# Substitutions in a nanobody against a RelE/ParE family toxin

The target, a type II toxin-antitoxin RelE/ParE family toxin from Propionibacteriales, or possibly one domain of it: MSQERHLLFEQGYLAGFKDLIATDRIMARRVMALVNSLARDPEPEDSVHLGGSLIYRLHIEDYRVMYEVSDDTVRVWSLGKVPR

The starting nanobody: DVQLVESGGGLVQPGGSLRLSCAASGFTLNDYIMGWFRQAPGKEREFIGSIWWYDGRTFYAVSEKGRFTISRDNSKNTLYLQMNSLRPEDTAVYYCAAQNLIDFRGREYWGQGTLVTVSS

Folding the sequences together gives this model.
């Protein structure tokens, strides 16, 4: 039985990732690797489930990835940088 | 104390428009992502969209693209949801939520909800 979910990337992630590639390619590769790992492990230690919904927040240094987990899918909504 | 209070709900005819407000008090929203959710009777809470308060960047559930717009007024500490072309399927209690982006274990805040009924 497969444990791996299908990753779907929404415009908020794609736009944020494009900005990140333009500013910090090393961080872009790290974000990509960690986000892709959500397919096998959608609840890693650096992720918080937002109560009352299916939304999760992944912390990667100053970056945050908002995503949703369903039975067969991880839908990645947004990537953004927090102030400081 | 920290509070989120939704307002602007009510009865509206199909095809109509409605603007919901979510007034935040007791905290500065710069470190928060704010979102709108809804829950129809007998259904699970559904994500509508969110805004990064710091820079105003928004993202939406695909199903609501084009009909709903999220905005904010930083001077009033208020989040808005503009809903256009309303349909009976949009009938639900609408909630706003605030999630801390800095504190990994920071608590989330929810309003009590405002009812939107779309009916003839």
């Amino acid at each position: 039985m497969s444990q791996e979910r299908h990753l779907l990337f929404e415009q908020g992630y794609l736009a944020g990732f494009k900005d990140l590639i333009a500013t910090d390619r090393i961080m872009a590769r790290r974000v990509m690797a960690l986000v892709n790992s959500l397919a096998r492990d959608p609840e890693p230690e650096d992720s918080v489930h937002l109560g009352g919904s299916l939304i999760y927040r992944l912390h990667i240094e100053d970056y945050r990835v908002m995503y949703e987990v369903s039975d067969d899918t991880v839908r990645v909504w947004s990537l953004g940088k927090v102030p400081r | 104390d920290v509070q989120l209070v939704e307002s602007g709900g009510g009865l509206v005819q199909p095809g109509g428009s409605l603007r919901l407000s979510c007034a935040a008090s007791g905290f500065t929203l710069n470190d928060y992502i704010m979102g709108w959710f809804r829950q129809a009777p007998g259904k699970e809470r559904e994500f509508i969209g969110s805004i990064w308060w710091y820079d105003g960047r928004t993202f939406y559930a695909v199903s609501e693209k084009g009909r709903f717009t999220i905005s904010r007024d930083n001077s009033k500490n208020t989040l808005y949801l503009q809903m256009n072309s309303l349909r009976p399927e949009d009938t639900a209690v609408y909630y706003c939520a605030a999630q801390n982006l800095i504190d990994f274990r920071g608590r989330e805040y929810w309003g009590q909800g405002t009812l939107v009924t779309v009916s003839s």

The site lay across the toxin's strands and adjoining loops. The nanobody's CDR2 covered target Met66 and Trp77 through Gly80, while CDR3 reached target Leu50, Arg57, His59 and Arg64. Framework residues Phe37 and Phe47 rested against target Ser53, Ile55 and Trp77.

All complexes were modelled, and every binding outcome is a prediction rather than a measurement. Numbering is sequential along each chain, not by an antibody scheme, and residues are the nanobody's unless assigned to the target.

## Leucine at 52, isoleucine at 99, tryptophan at 103

Leucine in place of Trp52, isoleucine in place of Gln99 and tryptophan in place of Asp103 greatly underperformed the start in silico. Trp52 had lain against target Arg64 and Gly80 and hydrogen-bonded to target Ser78, a bond leucine's side chain cannot make. Gln99 had touched target Leu50, and Asp103 had grazed target Arg57. No reliable complex emerged, and the three effects could not be separated.

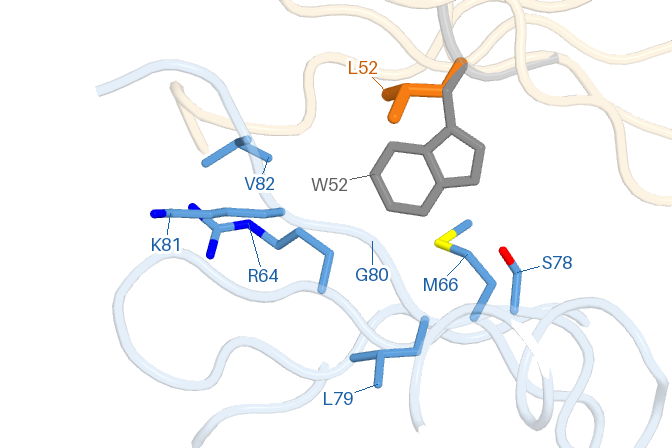
Leucine (orange) in place of Trp52 (gray), overlaid on the earlier pose near target Arg64 and Ser78 (blue). Throughout, dashed lines are the polar contacts of just the one model drawn; the discussion ignores those that don't recur across predictions.

## Phenylalanine at 31

With phenylalanine in place of Asp31, the mutant fell far behind the start. This CDR1 aspartate had only brushed target Pro83, so its contacts did not explain why the mutant could not be placed convincingly.

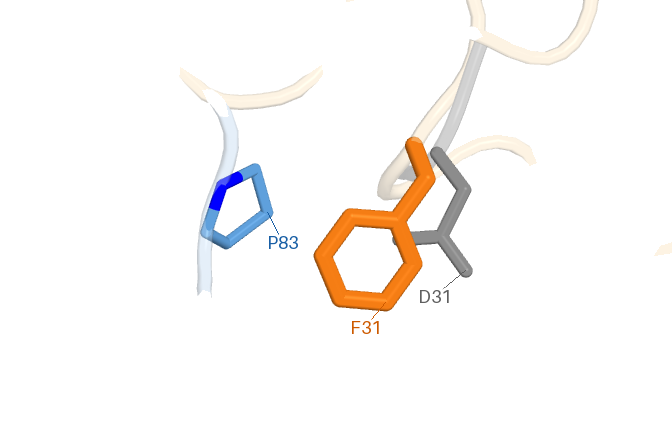
Phenylalanine in place of Asp31, overlaid beside target Pro83.

## Lysine at 101

Lysine in place of Leu101 underperformed badly, leaving no dependable model. The leucine had nestled against target Arg64 and Val82, with its backbone bonded to that arginine. A charged side chain probably suited this nonpolar packing poorly.

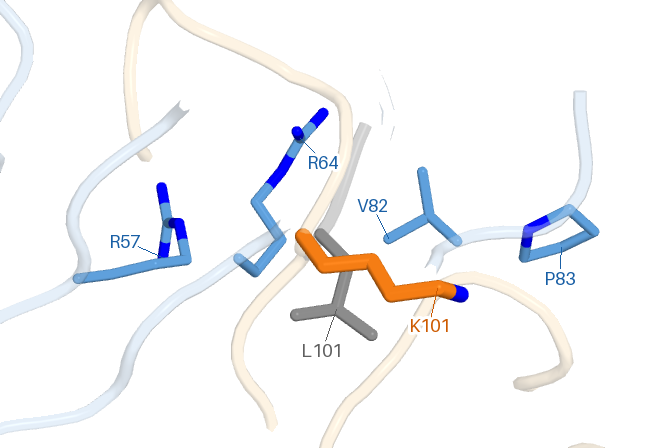
Lysine in place of Leu101, superimposed near target Arg64 and Val82.

## Arginine at 52, valine at 53, isoleucine at 108

Arginine in place of Trp52, valine in place of Trp53 and isoleucine in place of Glu108 together ranked far below the start. Trp53 had no lasting target contact, but Glu108 had met target Leu50 and bonded to the backbone of target Gly51. Losing that bond or the Trp52 ring may have mattered, though the mutant's position was too uncertain to tell.

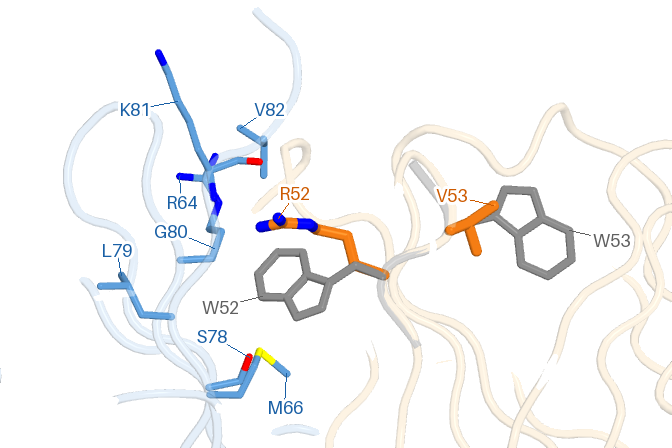
Arginine and valine in place of Trp52 and Trp53, overlaid near target Ser78 and Gly80.

## Tyrosine at 99

Tyrosine in place of Gln99 underperformed the start. Glutamine had fitted against target Leu50, where a rigid ring may have been too bulky, but there was no trustworthy complex to confirm this.

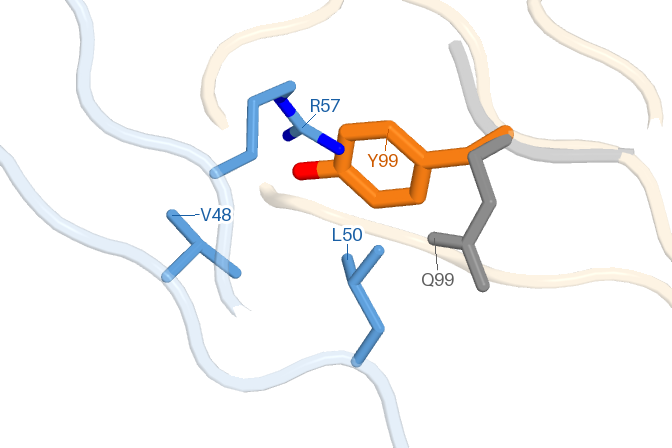
Tyrosine in place of Gln99, superimposed beside target Leu50 and Arg57.

## Threonine at 31

Threonine in place of Asp31 outperformed the start in silico and became the current lead. Like aspartate, it merely grazed target Pro83. The gains lay elsewhere: Trp52 added packing against target Ser78, and Gln99 bonded to target Arg57. A small neutral residue may have let neighbouring loops settle in a way that neither aspartate nor bulky phenylalanine allowed.

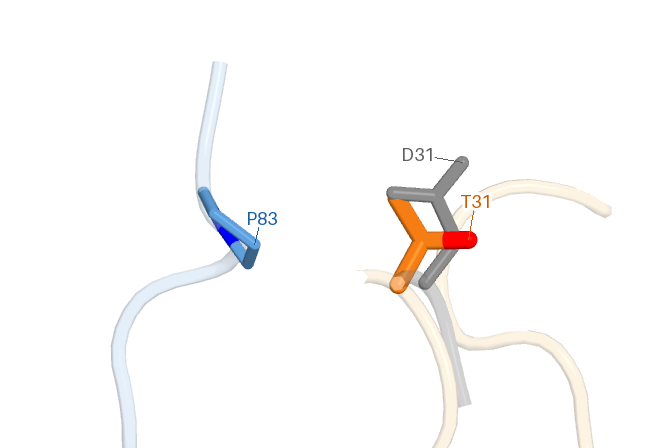
Threonine in place of Asp31, beside target Pro83.

## Lysine at 101, with Thr31

On the Thr31 background, lysine in place of Leu101 trailed the current lead by a wide margin. Leucine's fit against target Arg64 and Val82 again gave way to an uncertain complex, so threonine had not made this position more forgiving.

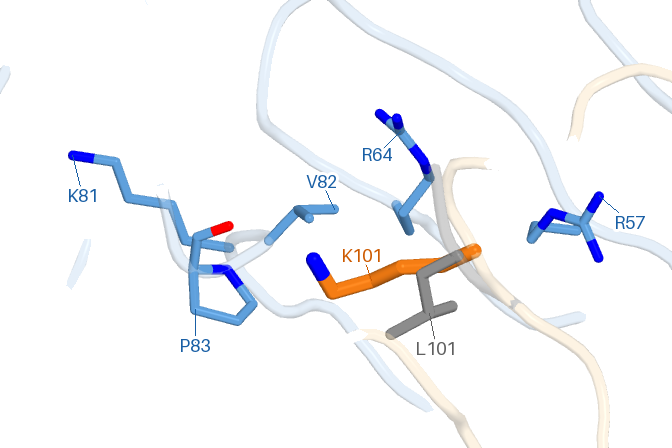
Lysine in place of Leu101, overlaid near target Arg64 and Val82.

## Glutamine at 52, asparagine at 101, histidine at 104

Glutamine in place of Trp52, asparagine in place of Leu101 and histidine in place of Phe104 underperformed severely, with no credible pose. Three packing residues became more polar at once: Trp52 over target Met66 and its neighbours, Leu101 against target Arg64, and Phe104 against target Asp46 through Val48 and His59. None could be blamed alone.

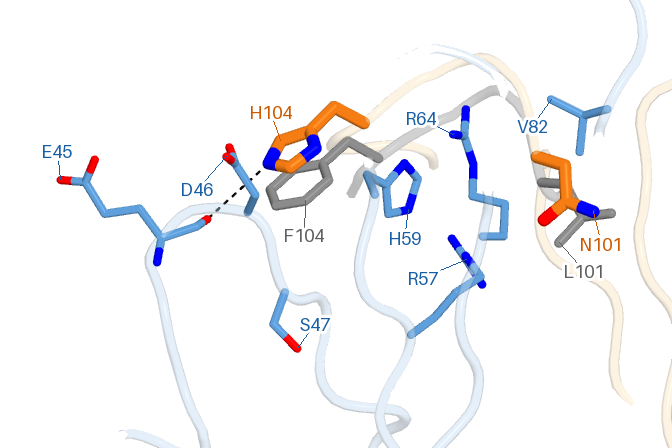
Histidine in place of Phe104 and asparagine in place of Leu101, near target His59 and Arg64.

## Arginine at 52

Arginine in place of Trp52 fared far worse than the current lead and could not be reliably positioned. The indole had spanned target Arg64, Met66 and Ser78 through Gly80. Arginine can donate hydrogen bonds too, but presumably could not replace that broad nonpolar face.

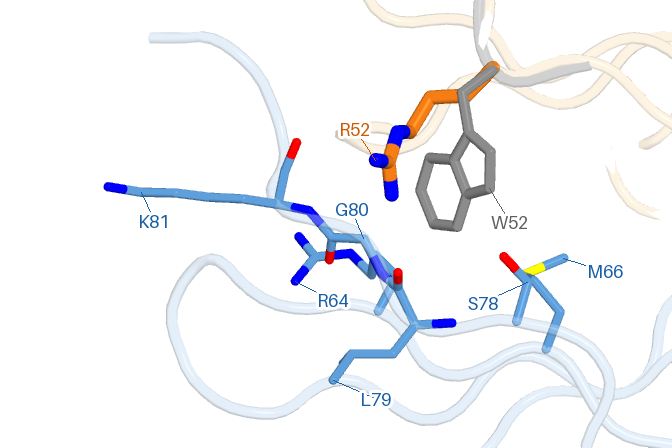
Arginine in place of Trp52, superimposed near target Arg64, Met66 and Ser78.

## Threonine at 29, valine at 52, isoleucine at 99

Threonine in place of Leu29, valine in place of Trp52 and isoleucine in place of Gln99 underperformed in silico, and the nanobody sat differently. Val52 just reached target Glu68, with none of tryptophan's contacts. Ile99 still touched target Leu50 but lacked the bond to target Arg57, and position 29 made no steady contact before or after.

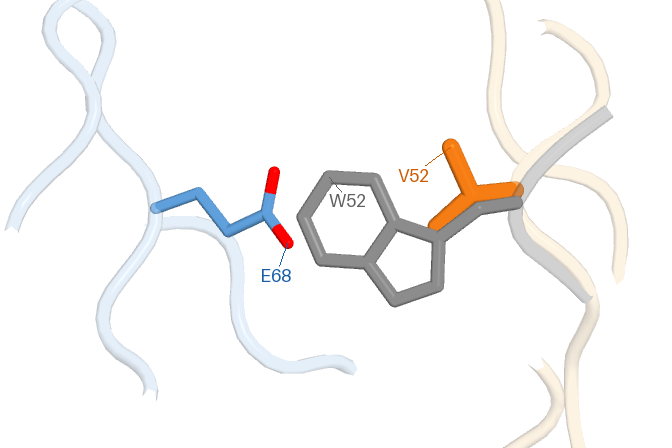
Valine in place of Trp52 near target Glu68, with the old binder laid onto the new pose.

## Tryptophan at 104

Tryptophan in place of Phe104 dropped far below the current lead. The larger ring kept target Asp46 and His59 but lost target Ser47 and Val48, along with the backbone bond to target Arg57. Its bulk may have displaced the CDR3 main chain.

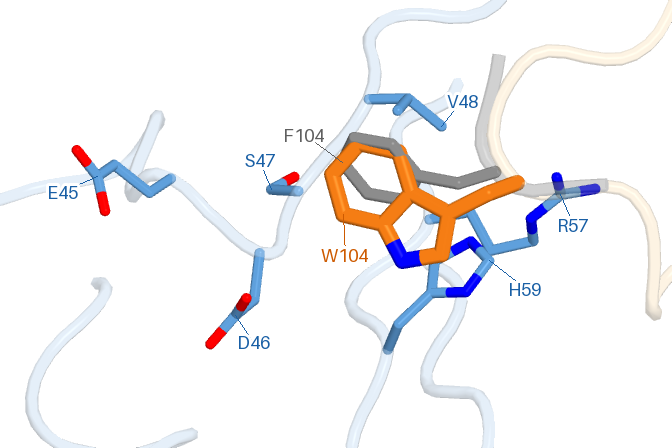
Tryptophan in place of Phe104, among target Asp46, Arg57 and His59.

## Phenylalanine at 30, histidine at 104, tyrosine at 108

Phenylalanine in place of Asn30, histidine in place of Phe104 and tyrosine in place of Glu108 greatly outperformed the current lead in silico, and all three were carried forward with Thr31. Phe30 lay against target Pro83, which asparagine had scarcely reached; aromatic rings pair well with proline. His104 traded phenylalanine's wider contacts for a hydrogen bond to target His59, still packing against it. Tyr108 kept target Leu50 and added target Ser53.

The backbones of Asn100 and Arg105 also gained bonds to target Arg57, and Gly106 paired with the main chain of target Gly51. Meanwhile Trp52 lost its packing against target Arg64, as did Leu101 and Ile102 against target Val82. CDR3 seemed to have reseated, although no single substitution could be credited.

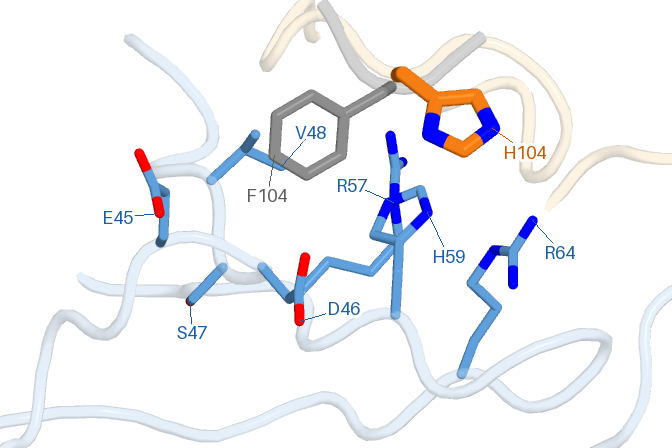
Histidine in place of Phe104, beside target Arg57 and His59.

## Aspartate at 101

Aspartate in place of Leu101 heavily underperformed the new lead and gave no convincing complex. Leucine had still been resting on target Arg64. Since both charges fared poorly here, the likely need was nonpolar contact with the arginine's aliphatic stem.

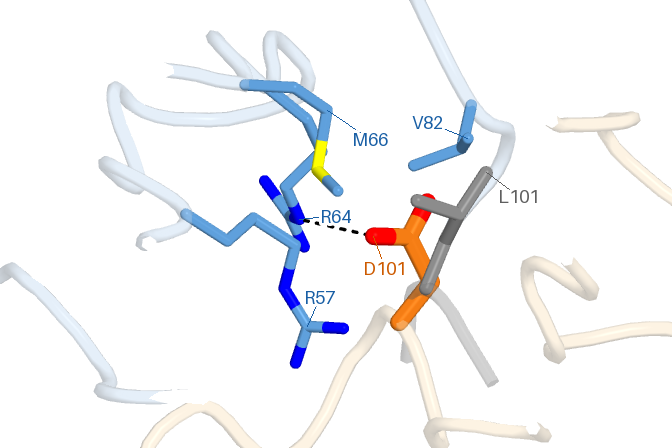
Aspartate in place of Leu101, near target Arg57 and Arg64.

## Valine at 100

Valine in place of Asn100 ranked far beneath the current lead, its placement unresolved. Asparagine had bonded to target Arg57 through its backbone, so contacts alone did not explain the loss. Beta-branched valine may have disfavoured the loop's conformation.

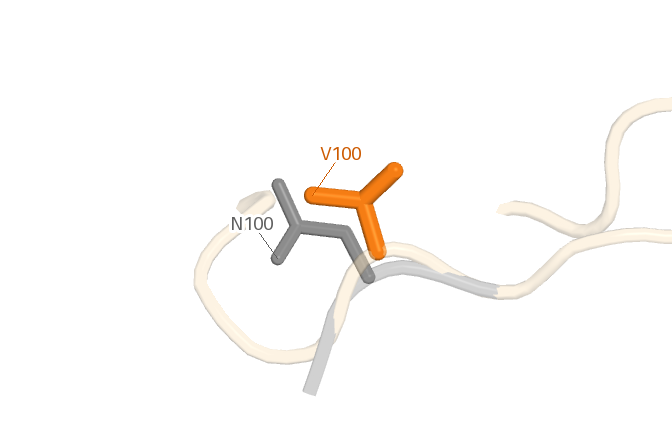
Valine in place of Asn100, overlaid on the earlier pose.

## Valine at 52, arginine at 102, phenylalanine at 104

Valine in place of Trp52, arginine in place of Ile102 and phenylalanine in place of His104 underperformed sharply. The mutant lacked both the indole and the histidine that had bonded to target His59, and put positive charge where Ile102 had skimmed target Arg64 and Val82. Any of these could have contributed, and no dependable pose was found.

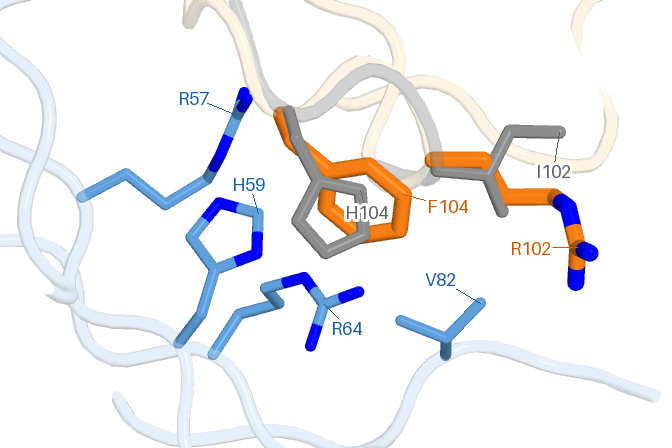
Phenylalanine in place of His104 and arginine in place of Ile102, overlaid near target His59 and Arg64.

## Isoleucine at 57, tyrosine at 100, leucine at 104

Isoleucine in place of the nanobody's Arg57, tyrosine in place of Asn100 and leucine in place of His104 fell short of the current lead. Ile57 lost the bond to the backbone of target Leu79, and Leu104 touched target His59 without bonding to it. Tyr100 kept the backbone bond to target Arg57, but Gly106 lost its link to target Gly51. The missing hydrogen bonds plausibly explained the decline.

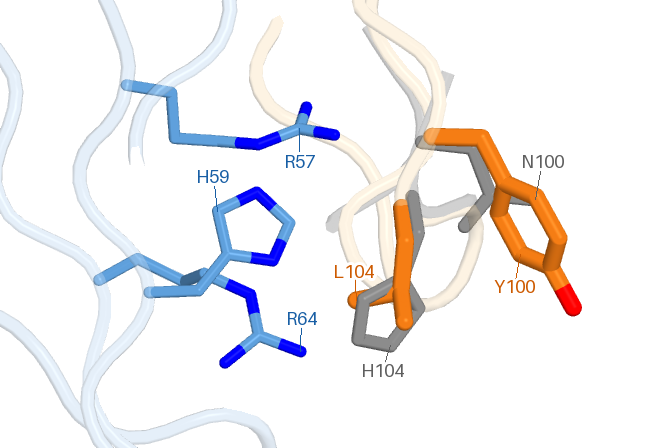
Leucine in place of His104 and tyrosine in place of Asn100, near target Arg57 and His59.

## Arginine at 52, with Phe30, His104 and Tyr108

In this background, arginine in place of Trp52 underperformed by a large margin, again without a reliable complex. The gains elsewhere apparently could not make up for tryptophan's cover of target Met66, Leu79 and Gly80 and its bond to target Ser78.

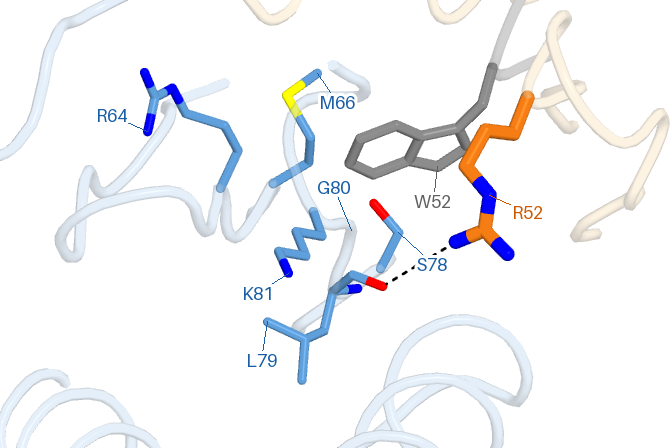
Arginine in place of Trp52, near target Met66 and Ser78.

## Isoleucine at 59

Isoleucine in place of Phe59 underperformed the current lead in silico. The ring had covered target Met66, Trp77 and Ser78, whereas isoleucine reached only the serine. Trp52 also lost its bond to that serine, suggesting that Phe59 had helped hold the indole in position.

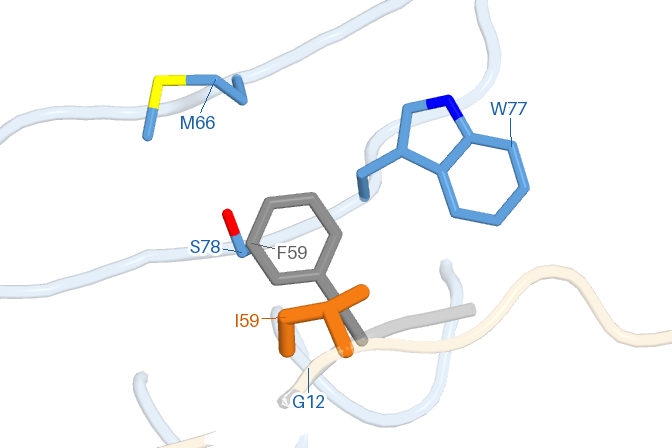
Isoleucine in place of Phe59, beside target Met66, Trp77 and Ser78.

## What the predictions favoured

The best design carried Phe30, Thr31, His104 and Tyr108, and far outperformed the start in silico with a confidently modelled interface.

Its sequence: DVQLVESGGGLVQPGGSLRLSCAASGFTLFTYIMGWFRQAPGKEREFIGSIWWYDGRTFYAVSEKGRFTISRDNSKNTLYLQMNSLRPEDTAVYYCAAQNLIDHRGRYYWGQGTLVTVSS

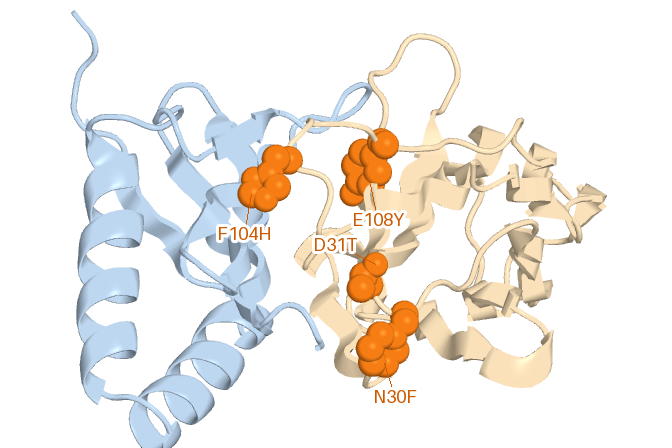
The final complex, with the target pale blue, the nanobody pale orange and the substituted side chains as orange spheres.

The predictions favoured aromatic Trp52 and Phe59 over target Met66 and Ser78, and nonpolar Leu101 against target Arg64. Around that core, they favoured a CDR3 offering Gln99 and several backbone groups to target Arg57, and small, neutral threonine at 31. Phe30 against target Pro83, His104 bonded to target His59, and Tyr108 over target Leu50 and Ser53 were favoured as a set.

They argued against giving up the rings at 52 or 59, placing either charge at 101, and introducing phenylalanine at 31, tyrosine at 99, valine at 100 or tryptophan at 104.